The target is a bacterial Cbs-like protein.

Target sequence: MLRDITAGDIMTTPVYTVKPDDPLTRVIALLCTHRISGVPVVDKSGHLMGLVSERDILEAMHPGAAGLRGKKPRRSSSQGLRDISKIRARDVMARHIVTATPETEPLRLASLMALHKIRRVPIIVGKKLVGIVSHGDVYRAIFETEQWPPVRAGRQAGGGGKTK

Starting minibinder sequence: HFKKFSKKDFLRLGKELLDENGVEKVFQRIFEKIFSKAVDDMLEDVGSDEIEVTDKDFYDITKFFVDMFLKFLRKHF

Computed backbone of the complex, before any changes:
């Protein structure tokens, strides 16, 4: 049964995180080093405060983005490095983020991803971040588990039965 | 620009997309069970019996699930 597998079973750990006062350059380093698209921001107790995505960083670094005043330097200009050195994770993080619990079913995670146009869902217990689930994790949980019946000749489905 | 789409609307589009991809009826029924539950979850999340989104989002939400199912079918058939 699909309900036997949960977010806790499929989530990725350990989760690379930053603190709110960490410089944006540390977030960028984690994204580049670990080839991930977003970094959760947690406080000293491990409580989730927000998420910094690649898009959040790009918006912070765009010269014309007035809402991202910390204007980052272009790589060809040392002036941008001075701007980015003053930007903290809390200054660019999304604060209203979609989360789930370890007990959450993979299909519900897929529903959250589709509805909210996200590809990763932080997993929390209370306020504490305990993992993260990606679109790939959900796909494998839903479609690549032994819970699906074997299919022959493309006509047999695990529950369908009577029609062609 | 924003429209309200019911569960029936989502299931109908899902079926249309599977038809366009030549998916056999038996597999369409499997998808419908999965997608029906996913739509119920989305309706619960928004607290309504309809989801208010653009035509593009309506299509993209449905395609999200269809593409996962097609990937599964291709891998196993």
């Amino acid at each position: 049964m699909l309900r036997d597998i949960t977010a806790g079973d499929i989530m990725t750990t350990p989760v690379y995180t930053v603190k709110p006062d960490d410089p944006l350059t540390r977030v960028i380093a984690l994204l580049c080093t670990h080839r991930i698209s977003g970094v959760p921001v947690v406080d000293k107790s491990g409580h989730l405060m927000g998420l910094v995505s690649e898009r959040d960083i790009l918006e912070a670094m765009h010269p014309g983005a007035a809402g991202l005043r910390g204007k980052k330097p272009r790589r060809s200009s040392s002036q941008g490095l001075r701007d980015i050195s003053k930007i903290r994770a809390r200054d660019v993080m999304a604060r209203h983020i979609v989360t789930a619990t370890p007990e959450t079913e993979p299909l519900r995670l897929a529903s959250l991803m589709a509805l909210h146009k996200i590809r990763r869902v932080p997993i929390i217990v209370g306020k504490k971040l305990v993992g993260i689930v990606s679109h790939g994790d959900v796909y494998r949980a839903i479609f690549e588990t032994e819970q699906w019946p074997p299919v022959r000749a493309g006509r047999q489905a695990g529950g369908g039965g009577k029609t062609k | 620009h924003f429209k309200k789409f019911s569960k029936k609307d989502f299931l109908r589009l899902g079926k249309e997309l599977l038809d366009e991809n030549g998916v056999e009826k038996v597999f369409q029924r499997i998808f419908e069970k999965i997608f029906s539950k996913a739509v119920d979850d989305m309706l619960e999340d928004v607290g309504s019996d309809e989801i208010e989104v653009t035509d593009k989002d309506f299509y993209d939400i449905t395609k999200f699930f269809v593409d996962m199912f097609l990937k599964f079918l291709r891998k196993h058939f």

All structures and effects on binding described here are computational predictions, not experimental measurements.

What does Phe64Leu, in helix 3 of the binder, do to the starting design? It ranks far worse. The phenylalanine lies against the target's Ala110, Met113, Ala114 and His135, and with leucine the model finds no reliable way to dock the binder. Alanines leave room for a broad ring, which the smaller leucine probably cannot replace. The starting design remains the running best.

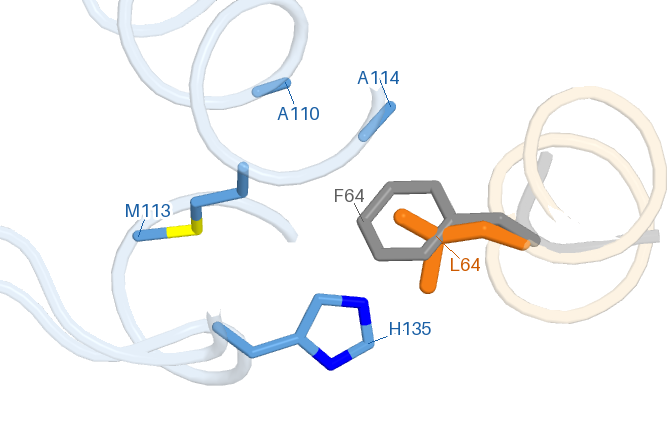
Phe64Leu beside the target's Ala110, Met113, Ala114 and His135, with the old side chain gray, the new one orange and target residues blue. These views use one predicted model apiece and draw its polar contacts as dashes; the text goes by what most predictions agree on, which may be fewer bonds.

How does Arg29Ile, in the binder's helix 2, compare? The swap is predicted to weaken binding and is dropped. Neither side chain keeps up a contact with the target, though elsewhere the binder's Phe77 leaves the target's Val151. Trading an exposed charge for a hydrophobic group may act indirectly, but the local contacts offer no explanation.

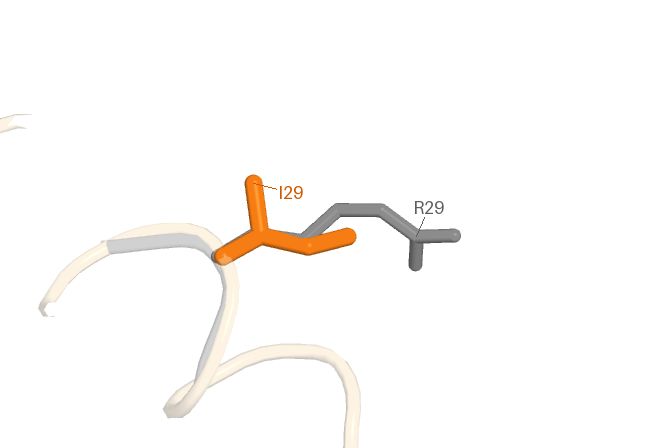
Arg29Ile, with the old binder laid onto the new pose and no target residue near enough to draw.

What happens with Asp45Val, further along helix 2? It is predicted to be harmless, but brings no gain, so Asp45 stays. Aspartate rests on the target's Leu115 and hydrogen-bonds to its His116. Valine gives up that bond and packs against both Leu112 and Leu115, so added hydrophobic contact seems to offset the lost polar one.

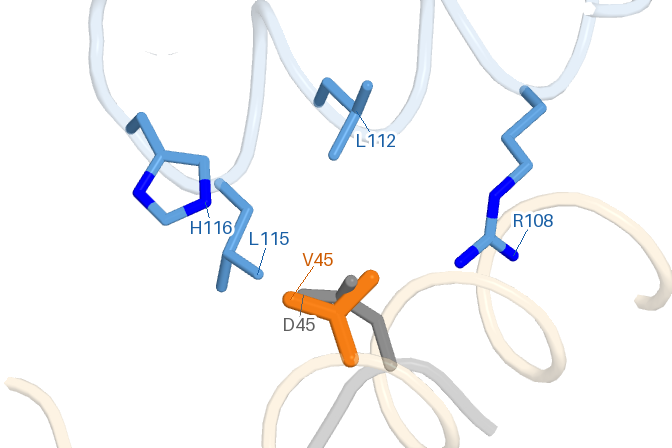
Asp45Val with the target's Arg108, Leu112, Leu115 and His116.

Where does Ile30Gln, also in helix 2, leave the design? It ranks better and becomes the running best. Isoleucine packs on the target's Trp148, while the longer glutamine reaches Pro149 as well. The pose shifts, and the binder's Phe69 also comes to meet Trp148. The benefit may therefore come from a better seating against this target loop as much as from the glutamine's own contacts.

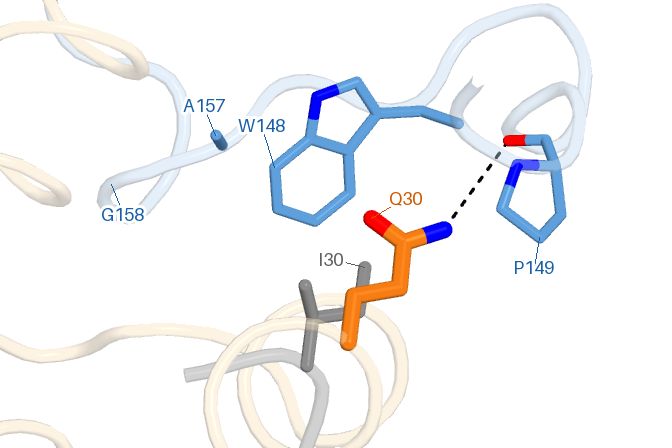
Ile30Gln with the target's Trp148, Pro149, Ala157 and Gly158.

With Gln30 in place, what is the effect of Asp60Glu in helix 3? The ranking is about the same, and the swap is not kept. Aspartate has no lasting contact with the target, and glutamate, one carbon longer, only grazes the target's Lys117. The charges are complementary, but so marginal an encounter apparently adds little.

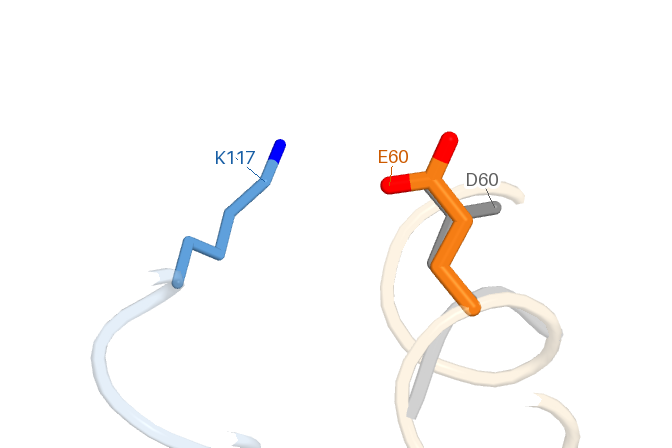
Asp60Glu and the target's Lys117.

How does the design respond to Met42Trp in helix 2? It is predicted to bind far worse, so Met42 is retained. Methionine fits against the target's Ser111 and Leu115, whereas the tryptophan variant yields no trustworthy pose. A slim, flexible chain can adapt to a tight space between helices, where a rigid double ring is probably too bulky.

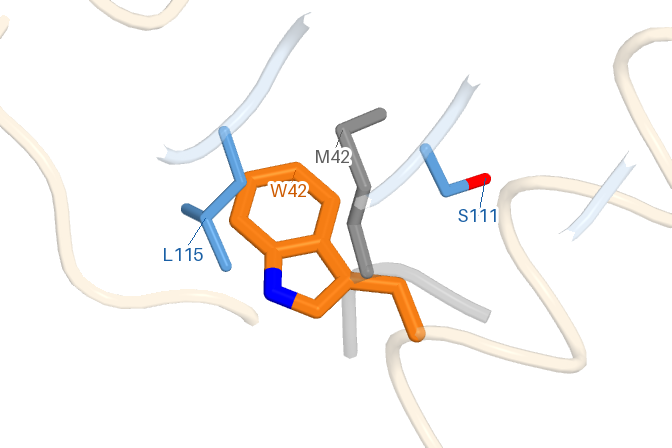
Met42Trp with the target's Ser111 and Leu115.

What comes of Lys71Val in helix 3? This round ranks far worse than the running best and is discarded. Valine, like lysine, touches the target's Tyr139, but the rest of the interface rearranges. The binder's Phe27 and Phe72 gain contacts with the target's Trp148 and Glu144, respectively. Meanwhile the binder's Ile34 leaves the target's Leu107, its Val46 leaves Leu115, and its Glu44 loses a salt bridge to Arg108. A short, branched side chain may meet the tyrosine only at the expense of the fit along helix 2.

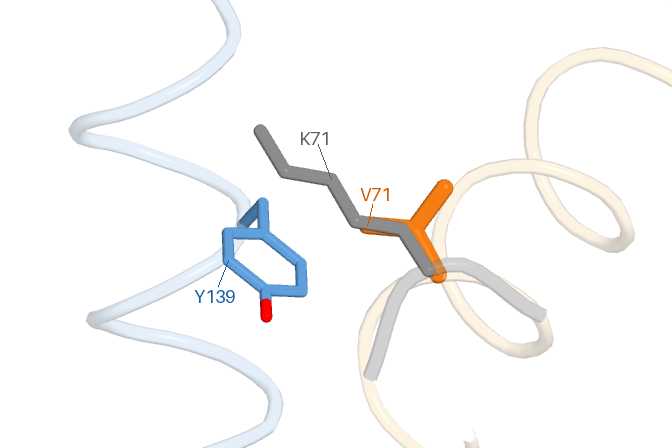
Lys71Val and the target's Tyr139.

And what of Lys71Leu at the same position? It too is predicted to be very harmful, and lysine stays. Leucine still packs on the target's Tyr139, with no change seen elsewhere, so the contacts do not account for the drop. Simply touching the tyrosine with a hydrophobic group appears to be insufficient.

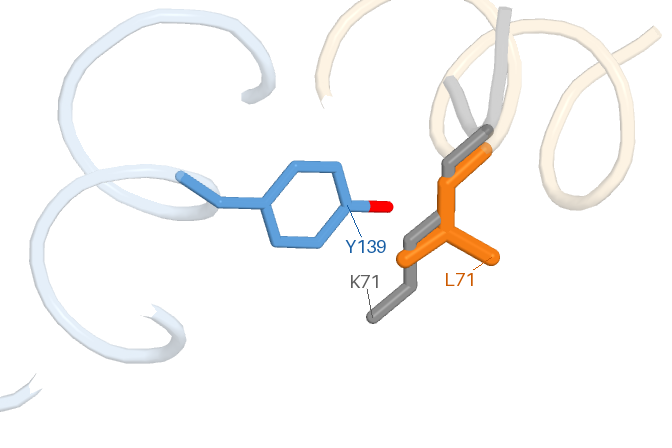
Lys71Leu and the target's Tyr139.

How does Met68Ile, a turn earlier in helix 3, fare? Predicted binding weakens sharply, and the swap is rejected. Methionine spans the target's His135, Tyr139 and Phe143, while isoleucine keeps the latter two but misses His135. Also lost are the binder's salt bridges from Glu44 to the target's Arg108 and from Lys75 to its Glu144, along with the backbone hydrogen bond between binder Phe72 and target Tyr139. Methionine's unbranched reach probably helps seat the whole helix.

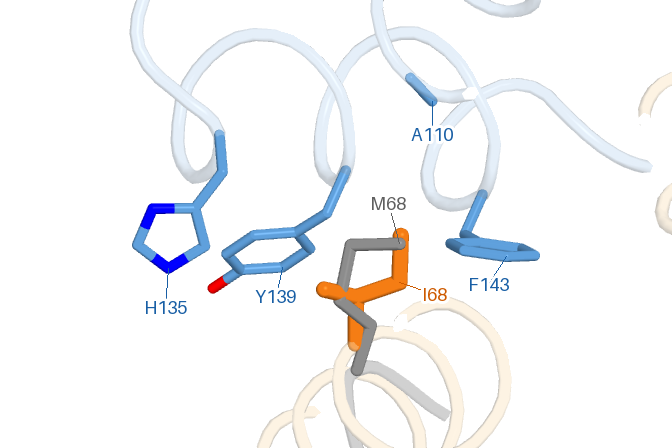
Met68Ile with the target's Ala110, His135, Tyr139 and Phe143.

What does Lys71Ala do? The design ranks far worse, leaving the running best unchanged. Alanine is too short to keep lysine's contact with the target's Tyr139, and the binder's Phe72 loses its backbone hydrogen bond to that residue. As with valine, the binder's Phe27 picks up the target's Trp148 and Phe72 picks up Glu144, without rescuing the design. The results so far suggest that position 71 needs reach.

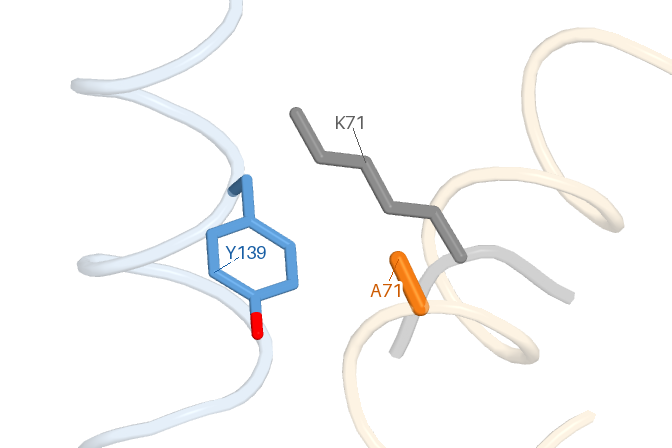
Lys71Ala and the target's Tyr139.

What follows from Phe69Tyr in helix 3? It is predicted to bind worse and is set aside. Both rings pack on the target's Phe143 and Trp148, so no lost contact explains the result. Tyrosine's added hydroxyl may be costly to place among these aromatic residues without a hydrogen-bonding partner.

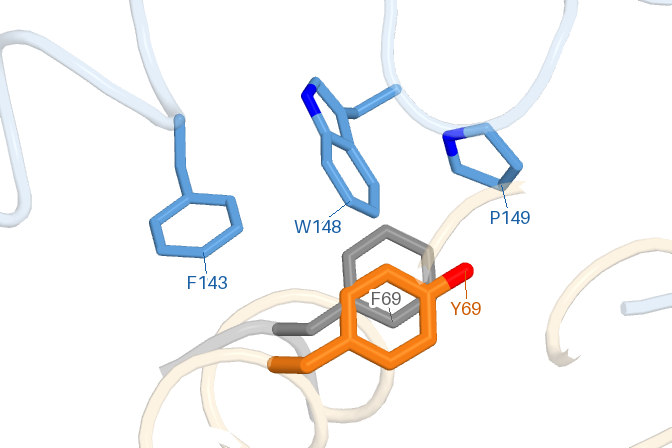
Phe69Tyr with the target's Phe143, Trp148 and Pro149.

How does Phe65Leu, in the same helix, measure up? It ranks far worse, so Phe65 remains. The ring covers the target's Ala110 and Ala114, and with leucine the complex cannot be modelled with confidence. As at neighboring position 64, the small target side chains seem to call for a large, flat partner.

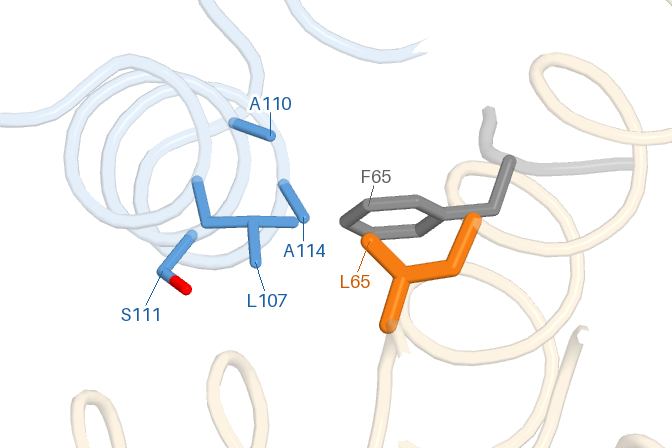
Phe65Leu with the target's Leu107, Ala110, Ser111 and Ala114.

What is the result of Gly22Asn, in a loop of the binder? Predicted binding is essentially unchanged, and the swap is not carried forward. Glycine only brushes the target's Gly158 and Gly159, and asparagine makes no persistent contact. This loop appears to contribute little to the interface.

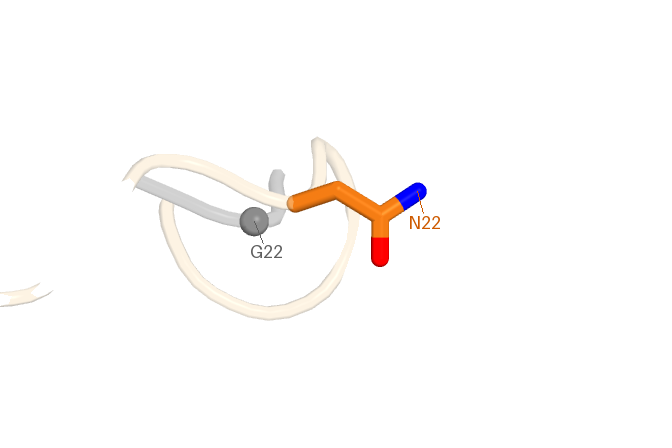
Gly22Asn, with no target residue close enough to be drawn.

What about Leu73Lys, late in helix 3? The swap is predicted to be harmful and is not adopted. Neither residue holds a steady contact with the target, yet the surroundings adjust. The binder's Phe27 gains the target's Trp148 and Pro149, its Phe72 gains Glu144, and its Gln30 loses Pro149. Leucine may support the binder's own packing, which a charged side chain would disturb.

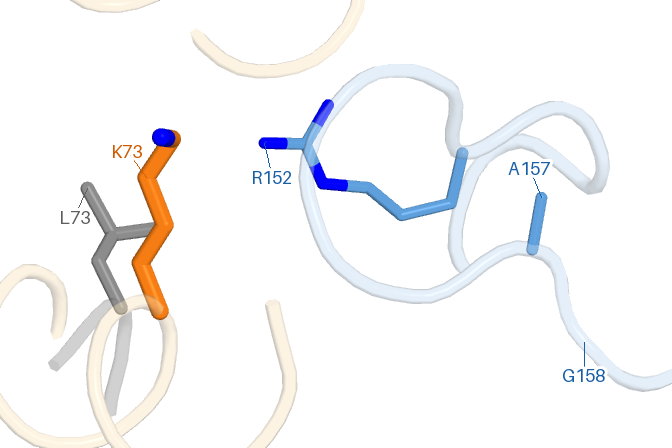
Leu73Lys with the target's Arg152, Ala157 and Gly158.

How does Asp41Phe, in helix 2, turn out? It is predicted to strengthen binding and joins Gln30 in the new running best. Aspartate packs on the target's Arg108 and forms a salt bridge with it. Phenylalanine gives up the bridge but keeps the packing and extends it to Leu107, while the binder's Phe65 regains a contact with the target's Ser111. Covering the leucine and lying along the arginine seems worth more than the charge pair, perhaps because the binder's Glu44 still pairs with Arg108.

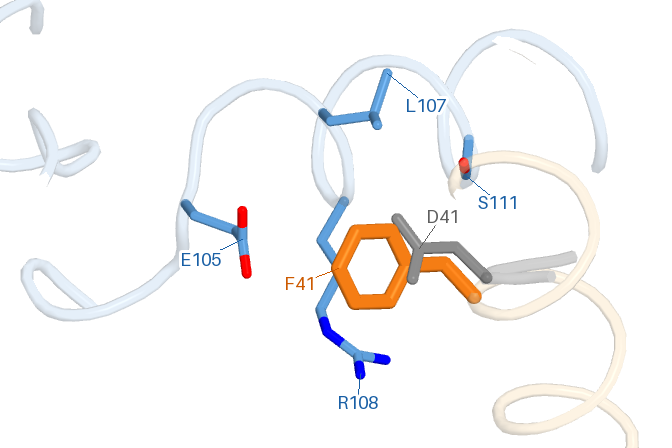
Asp41Phe with the target's Glu105, Leu107, Arg108 and Ser111.

On the design carrying Gln30 and Phe41, what does Lys71Phe do? It ranks about level with the running best, so lysine is kept. The ring packs on the target's Tyr139 as lysine does, although the binder's Phe72 loses its backbone hydrogen bond there. A positive charge thus looks dispensable. Lysine's long chain and phenylalanine's broad face may each cover the tyrosine better than alanine, valine or leucine, though those were tried before Phe41 was present.

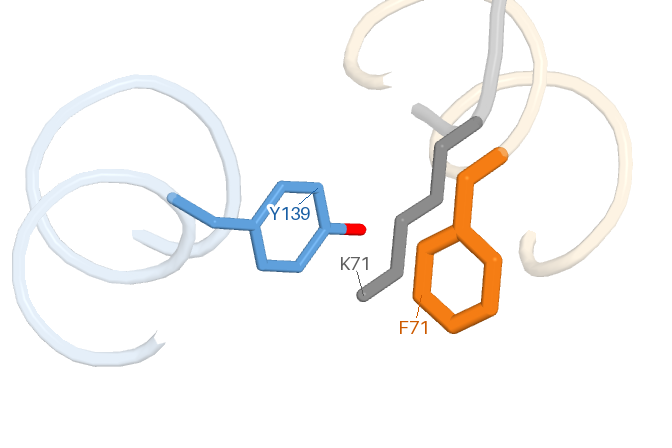
Lys71Phe and the target's Tyr139.

What changes with Gln30Glu? The swap is predicted to be neutral, and Gln30 stays. In this design glutamine packs on the target's Trp148, and glutamate does the same. The two have nearly the same shape, which suggests that shape matters more here than charge.

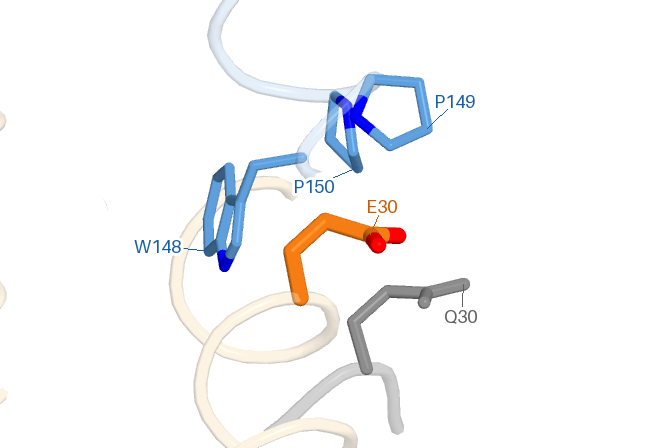
Gln30Glu with the target's Trp148, Pro149 and Pro150.

What does Phe64Leu do now that Gln30 and Phe41 are present? It ranks worse and is again rejected. This time there is a pose to inspect, in which leucine keeps the target's Ala114 but loses Ala110, Met113 and His135. The binder's Phe65 also leaves the target's Ser111, while its Asp45 gains Leu112. The improved design may cushion the swap, but leucine still covers much less of the patch than the ring does.

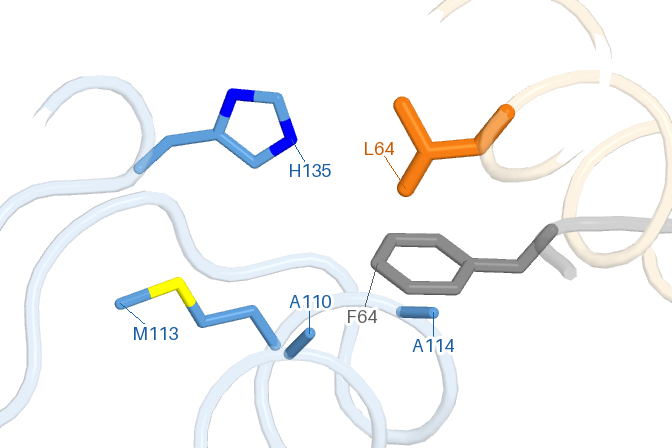
Phe64Leu in the later design, with the target's Ala110, Met113, Ala114 and His135.

The best design overall carries Ile30Gln + Asp41Phe. It ranks better than the start, and its interface is predicted with confidence.

Final sequence: HFKKFSKKDFLRLGKELLDENGVEKVFQRQFEKIFSKAVDFMLEDVGSDEIEVTDKDFYDITKFFVDMFLKFLRKHF

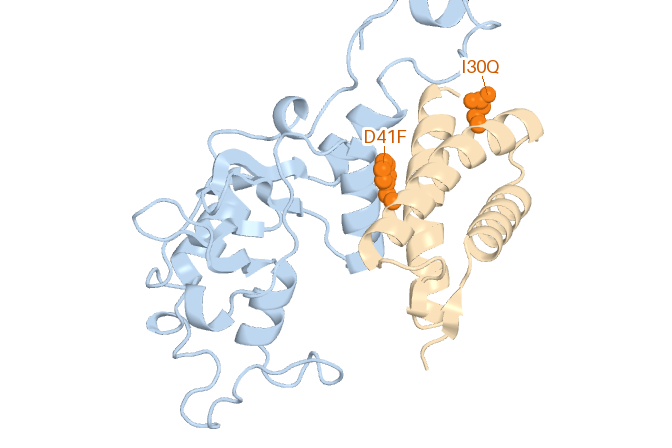
The final complex, with the target pale blue, the binder pale orange and the side chains that differ from the start as orange spheres.

The predictions favor a binder whose helices 2 and 3 fit closely over the target's helical surface from Leu107 to Leu115 and the aromatic residues nearby. They call for phenylalanines at binder positions 64 and 65 over the target's Ala110 and Ala114, and slim, flexible methionines at 42, against Ser111 and Leu115, and at 68, across His135, Tyr139 and Phe143. Position 69 prefers phenylalanine to tyrosine against the target's Phe143 and Trp148, and position 71 does best with lysine or phenylalanine on Tyr139.

Toward the edges, the models favor an aromatic ring at binder position 41 over the target's Leu107 and Arg108, and glutamine or glutamate at 30 beside Trp148. Salt bridges from the binder's Lys37, Glu44, Asp57 and Lys75 to the target's Glu105, Arg108, Lys117 and Glu144, respectively, border the interface, though none of those binder residues was swapped. Positions 22, 45 and 60 tolerate the alternatives tried.

The predictions argue against shrinking the central rings, putting tryptophan at 42, branching the side chain at 68, adding a hydroxyl at 69, or using alanine, valine or leucine at 71. They also caution against treating positions outside the interface as free to change, since the swaps at the binder's Arg29 and Leu73 both rank worse although neither residue steadily touches the target.